# Fitting a minibinder to an ArsR family regulator

The surface this binder covered was built around a helix lined with serine, lysine and arginine, with a phenylalanine among them, and it extended onto neighboring strands. This polar, positively charged patch belonged to an ArsR family transcriptional regulator from Desulfovibrionaceae.

The target sequence, possibly one domain of the protein: MHLMEQLAERLKGLSDPTRLRLLALLDCGELCICDLMEALSLPQSKVSRHMSFLKKSGWVTSHRKGKWVYYTLADPDDQLQVAILTTLREYLPNLAVGAEDHERLKQYLKIKNADSCG

The starting minibinder, 66 residues long: MESPYEKMRRYVEEGYGSGDPSDRQYALQQVQYYEDYVSVDEIMEIYDLMERFDEEEEERRRRRNQ

The binder's second helix reached across the target's strands to Lys55 and Lys56, while its third helix ran along the target from Pro43 to Lys56. Each trial made one edit to the incumbent, the best design so far. All structures and all effects on binding were computed rather than measured.

## Trial 1: Serine in place of Glu35

With serine in place of Glu35, the binder was predicted to bind less avidly. The glutamate had formed a salt bridge with the target's Lys55 and a hydrogen bond to its Ser52. Serine kept only a backbone hydrogen bond to target Lys56, and a new bond from binder Gln32 to target Ser48 apparently could not compensate. Glu35 stayed.

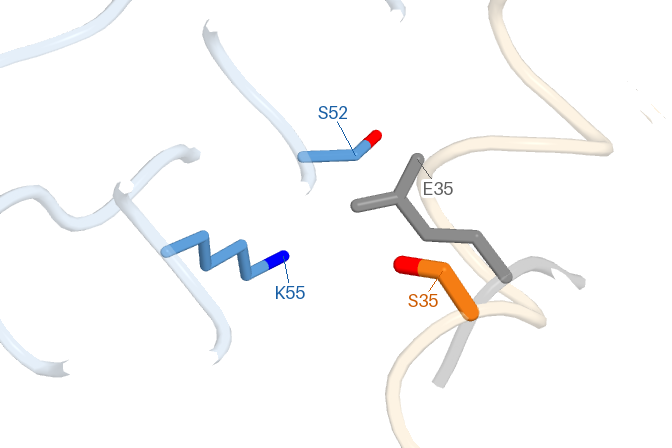
Serine (orange) in place of Glu35 (gray), with the target's Ser52 and Lys55 in blue. These views use one predicted model apiece and draw its polar contacts as dashes; the description keeps to bonds found in a majority of the models.

## Trial 2: Tyrosine in place of Gln29

The variant with tyrosine in place of Gln29 had lower predicted affinity than the incumbent and was dropped. Gln29 had hydrogen-bonded with the target's Arg64 and the backbone of its Lys67. Tyrosine merely rested against Arg64, probably a poor exchange for those polar links.

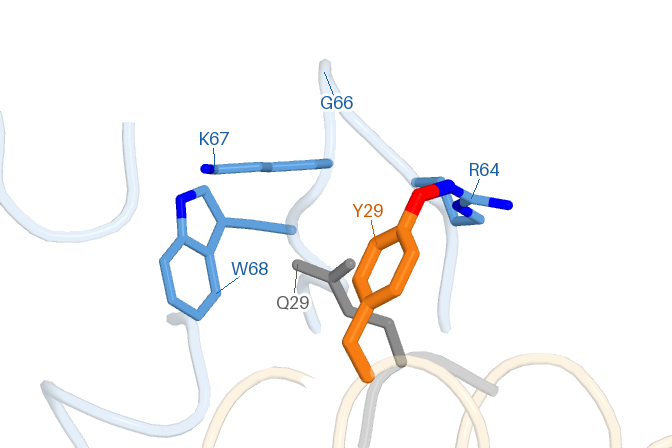
Tyrosine in place of Gln29, with the target's Arg64, Gly66, Lys67 and Trp68.

## Trial 3: Glutamine in place of Asp36

Glutamine in place of Asp36 had an unfavorable computed effect on binding. Aspartate had paired with the target's Lys55, whereas the neutral amide found no lasting partner. Losing that salt bridge was the likely cost, and Asp36 remained.

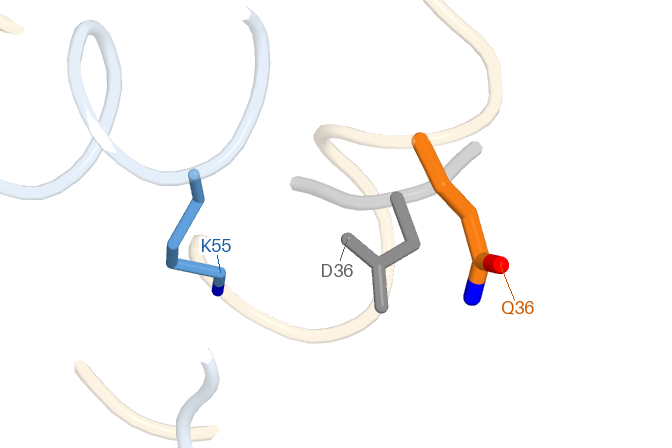
Glutamine in place of Asp36, with the target's Lys55.

## Trial 4: Threonine in place of Tyr47

The modeled complex suggested that threonine in place of Tyr47 loosened binding. The tyrosine had lain across the target's Ser48, Arg49 and Ser52. Threonine reached only Arg49, though it added a hydrogen bond there, and binder Asp36 lost its salt bridge. Broad coverage seemed worth more than the new bond, and the edit was discarded.

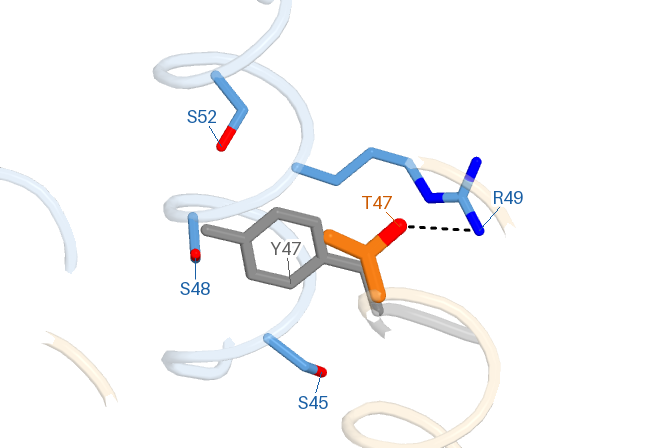
Threonine in place of Tyr47, with the target's Ser45, Ser48, Arg49 and Ser52.

## Trial 5: Alanine in place of Ile43

With alanine in place of Ile43, the binder was expected to bind more avidly. Isoleucine had pressed against the target's Lys56, while alanine only grazed that residue and Ser52. Binder Gln29 also stopped leaning on target Lys67. A smaller side chain may have let the helices settle together, but the contacts did not explain the gain. This design became the incumbent.

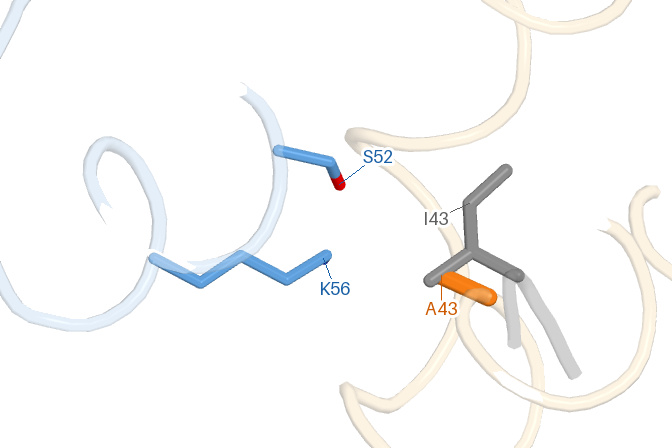
Alanine in place of Ile43, with the target's Ser52 and Lys56.

## Trial 6: Alanine in place of Met44

For alanine in place of Met44, predicted affinity was far below the new incumbent's. Methionine had nestled against the target's Arg49 and Phe53, but alanine scarcely reached Arg49. Binder Val40 also came away from target Phe53 and Lys56. Uncovering the phenylalanine, a hydrophobic foothold on a polar helix, probably contributed. Met44 was retained.

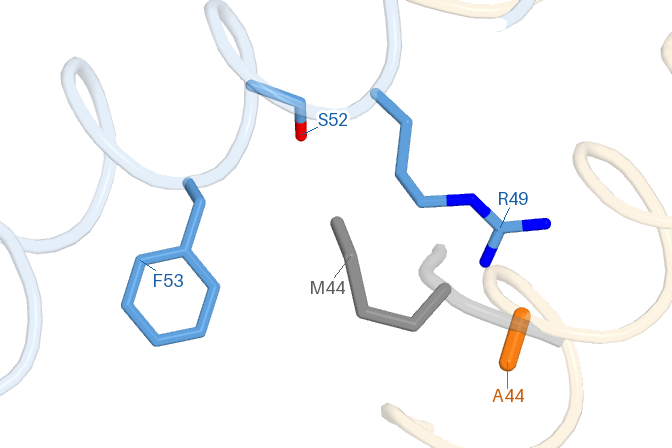
Alanine in place of Met44, with the target's Arg49, Ser52 and Phe53.

## Trial 7: Valine in place of Tyr47

Valine in place of Tyr47 was computed to be strongly unfavorable and was rejected. The binder could not be placed reliably on the target, so there were no new contacts to inspect. Like threonine, valine is short and branched, and it presumably could not span the surface that the ring had covered.

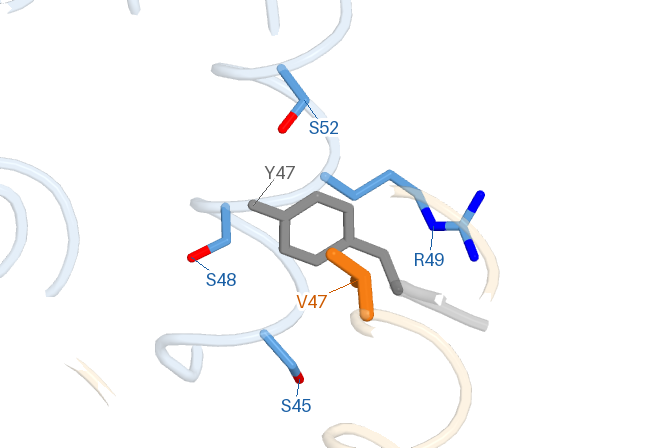
Valine in place of Tyr47, with the target's Ser45, Ser48, Arg49 and Ser52.

## Trial 8: Histidine in place of Met44

In the modeled complex, histidine in place of Met44 loosened binding greatly. Histidine kept contact with the target's Arg49 but lost its Phe53. The binder shifted, and its Glu35 gave up hydrogen bonds to target Ser52 and Lys56. A rigid, polar ring seemed a poor substitute for a flexible, oily chain, and the incumbent stood.

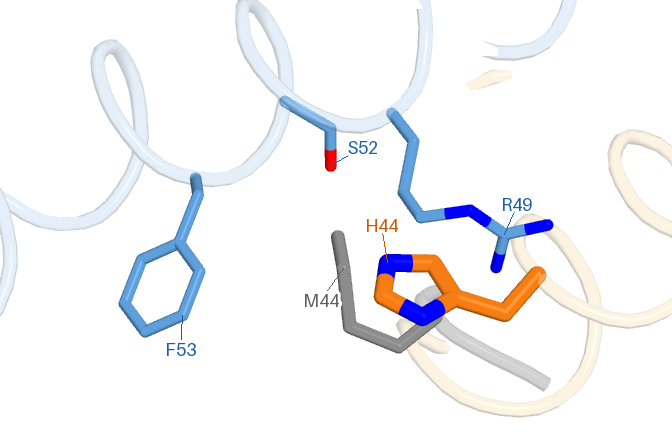
Histidine in place of Met44, with the target's Arg49, Ser52 and Phe53.

## Trial 9: Tyrosine in place of Glu51

With tyrosine in place of Glu51, the binder was predicted to bind about as before. Salt bridges to the target's Lys46 and Arg49 gave way to packing against its Pro43 and Lys46. The ring's contacts may have roughly offset the lost charge pairing. The edit was not carried forward.

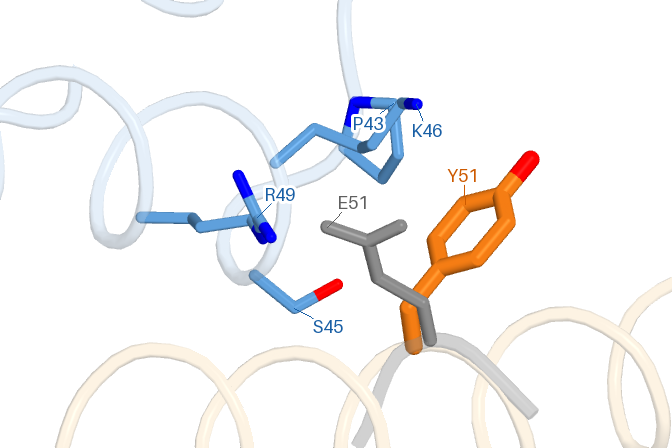
Tyrosine in place of Glu51, with the target's Pro43, Ser45, Lys46 and Arg49.

## Trial 10: Glutamine in place of Glu35

The variant with glutamine in place of Glu35 had much lower predicted affinity and was set aside. Glutamate's links to the target's Ser52, Lys55 and Lys56 disappeared as the binder moved, and glutamine bonded to target Tyr71 instead. Because the two side chains are nearly the same shape, the result pointed to the negative charge as the important feature.

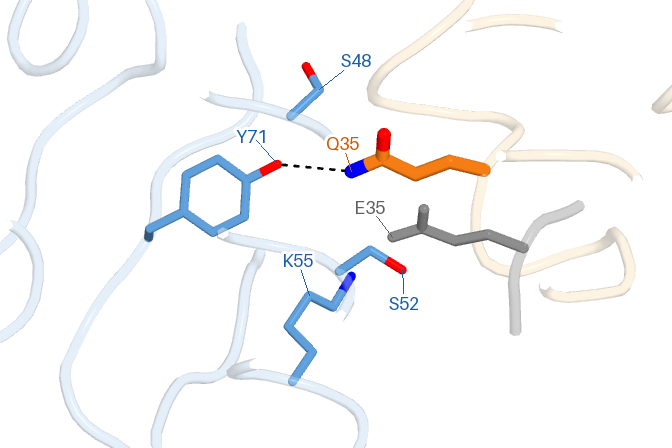
Glutamine in place of Glu35, with the target's Ser48, Ser52, Lys55 and Tyr71.

## Trial 11: Glutamate in place of Asp36

Glutamate in place of Asp36 had a sharply unfavorable computed effect. Although equally charged, the longer side chain made no stable contact, and the target's Lys55 lost its salt bridges to both this position and binder Glu35. Since the similarly long glutamine had also fared poorly, length appeared to matter here. Asp36 stayed.

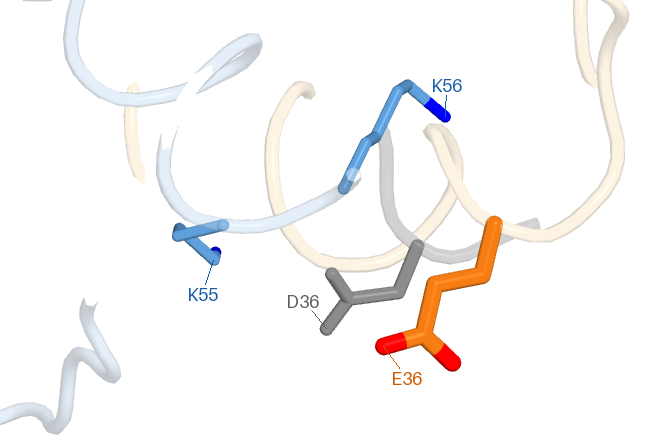
Glutamate in place of Asp36, with the target's Lys55 and Lys56.

## Trial 12: Arginine in place of Val38

Modeling suggested that arginine in place of Val38 weakened binding severely. Val38, in the loop between the binder's second and third helices, had made a backbone hydrogen bond to the target's Lys56. That bond vanished, as did the one from binder Glu35 to the same lysine, and arginine found no steady partner. The target's lysines may have repelled the added positive charge. The edit was dropped.

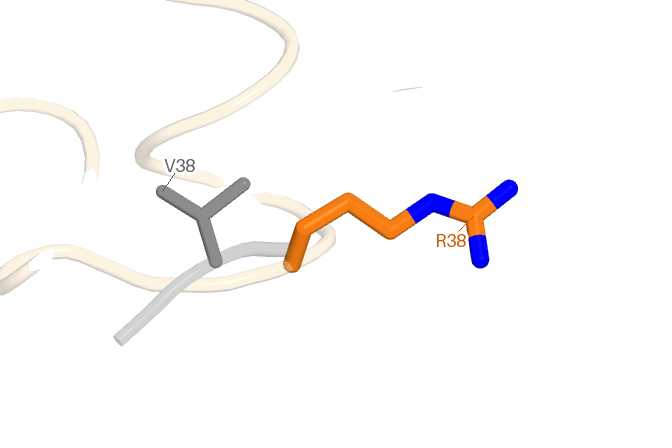
Arginine in place of Val38, with the old binder laid onto the new pose.

## Trial 13: Arginine in place of Asp48

With arginine in place of Asp48, the binder was predicted to bind more avidly. Yet a salt bridge with the target's Arg49 had been replaced by a close approach of like charges. Elsewhere, binder Met44 gained packing against target Ser52, and binder Glu51 against target Arg49, although Glu51 lost its salt bridge to target Lys46. These mixed changes offered no clear explanation. Arg48 joined Ala43 in the incumbent.

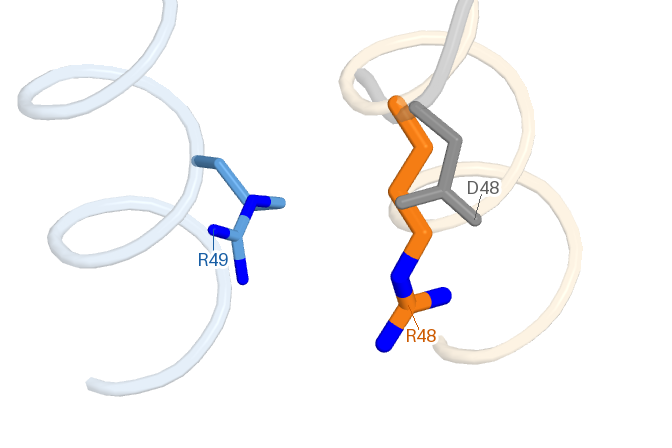
Arginine in place of Asp48, with the target's Arg49.

## Trial 14: Leucine in place of Met44

For leucine in place of Met44, predicted affinity was lower than the updated incumbent's. Leucine still met the target's Arg49 and Phe53 but missed its Ser52. Keeping the phenylalanine covered may explain why the penalty was milder than with alanine or histidine. Methionine, with its longer reach, was kept.

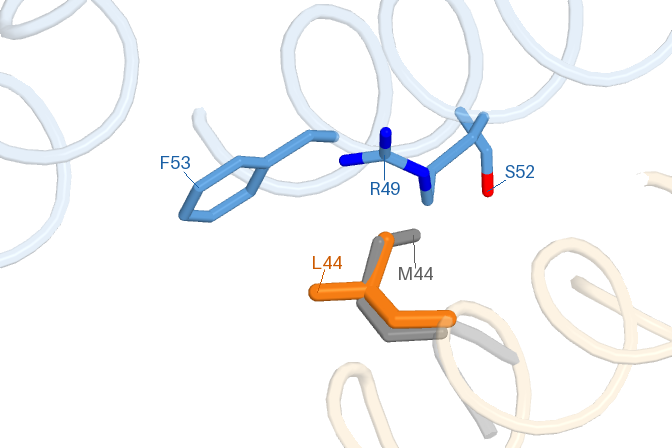
Leucine in place of Met44, with the target's Arg49, Ser52 and Phe53.

## Trial 15: Glycine in place of Glu35

Glycine in place of Glu35 was computed to be highly unfavorable. As with serine, the backbone bond to the target's Lys56 survived while the links to its Ser52 and Lys55 went. Glycine also tends to destabilize helices, which may have added to the cost. The incumbent was unchanged.

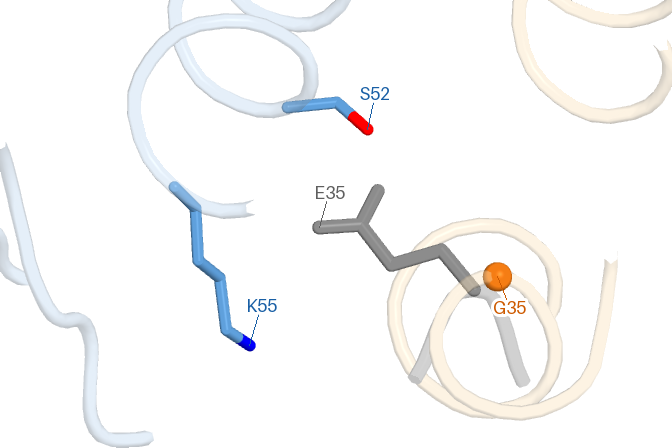
Glycine in place of Glu35, with the target's Ser52 and Lys55.

## Trial 16: Leucine in place of Tyr33

The modeled complex suggested that leucine in place of Tyr33 left binding about the same. Both side chains only brushed the target's Arg64, so this position on the binder's second helix probably contributed little to the interface. Tyr33 remained.

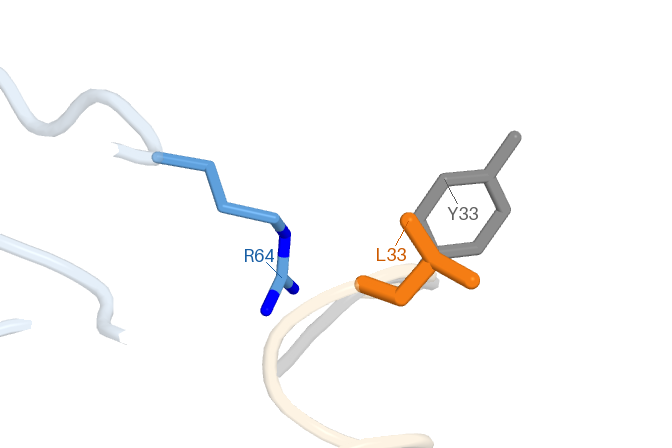
Leucine in place of Tyr33, with the target's Arg64.

## Trial 17: Arginine in place of Glu35

With arginine in place of Glu35, the binder was expected to bind far less avidly. No trustworthy arrangement of the complex emerged. A plausible cause was that reversing the charge turned attraction to the target's Lys55 into repulsion. The edit was rejected.

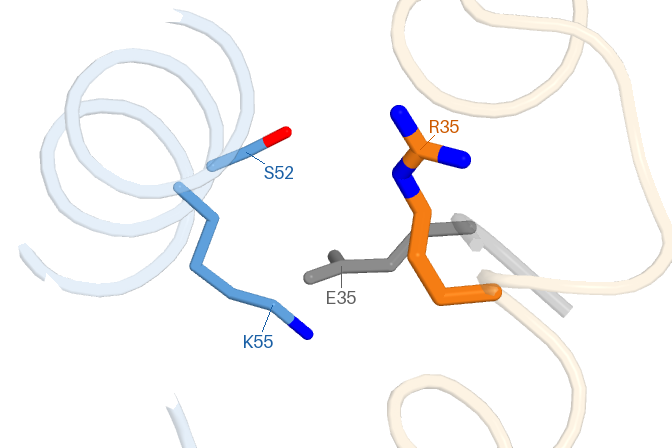
Arginine in place of Glu35, with the target's Ser52 and Lys55.

## Trial 18: Glutamate in place of Gln29

The variant with glutamate in place of Gln29 roughly matched the incumbent in predicted affinity and was not adopted. Hydrogen bonds with the target's Arg64 and Lys67 faded to glancing contact. Attraction to those positive residues may have made up the difference, something the neutral tyrosine could not offer.

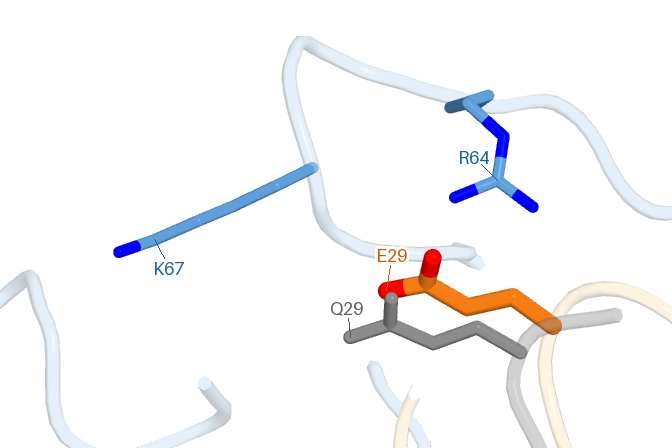
Glutamate in place of Gln29, with the target's Arg64 and Lys67.

## Trial 19: Phenylalanine in place of Leu28

Phenylalanine in place of Leu28 had a favorable computed effect on binding. From the binder's second helix, leucine had rested on the target's Gln44. The larger ring kept that contact and extended to target Ser45, probably covering the start of the target's helix more fully. The edit was kept.

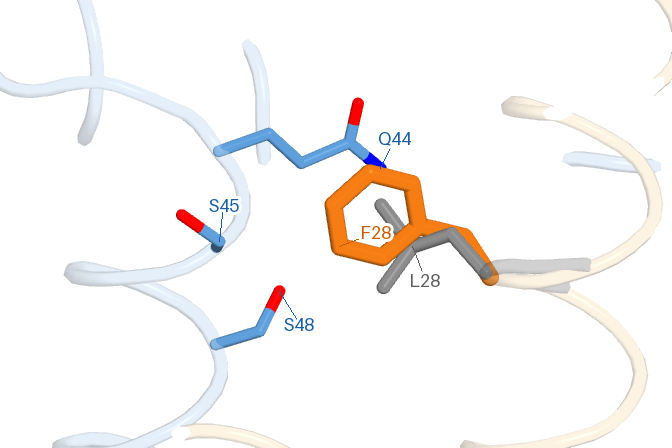
Phenylalanine in place of Leu28, with the target's Gln44, Ser45 and Ser48.

## What this target wants from a binder

The best design combined Phe28, Ala43 and Arg48. It was predicted to bind far better than the starting design, and its interface was modeled with confidence.

Its sequence: MESPYEKMRRYVEEGYGSGDPSDRQYAFQQVQYYEDYVSVDEAMEIYRLMERFDEEEEERRRRRNQ

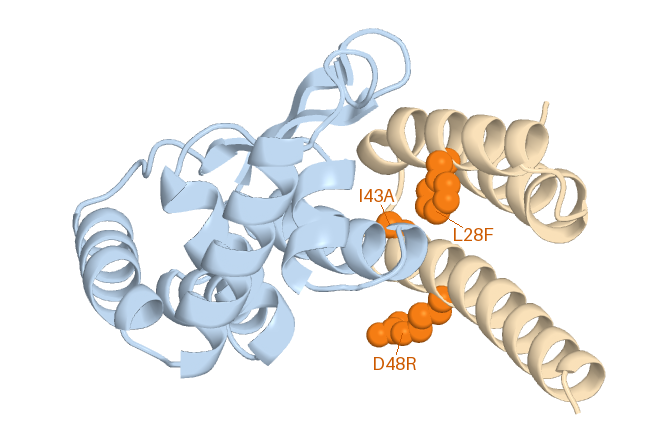
The final complex, with the target in pale blue, the binder in pale orange and the side chains that differ from the start as orange spheres.

The predictions favored acidic residues facing the target's Lys55, specifically glutamate at binder position 35 and the shorter aspartate at 36. Along the target's helix they favored broad packing: a flexible, hydrophobic methionine at binder position 44 against target Phe53, tyrosine at 47 across target Ser48, Arg49 and Ser52, and phenylalanine at 28 over target Gln44 and Ser45. For less evident reasons, they preferred a small alanine at binder position 43 and arginine over aspartate at 48, a reminder that a modeled salt bridge is not always worth keeping.

The binder tolerated leucine at 33, tyrosine at 51 and glutamate at 29, though not tyrosine at 29. The changes the predictions disfavored most were removing or reversing the charge at 35, lengthening the acid at 36, putting arginine in the loop at 38, placing a small or polar residue at 44, and trading the ring at 47 for a short, branched side chain.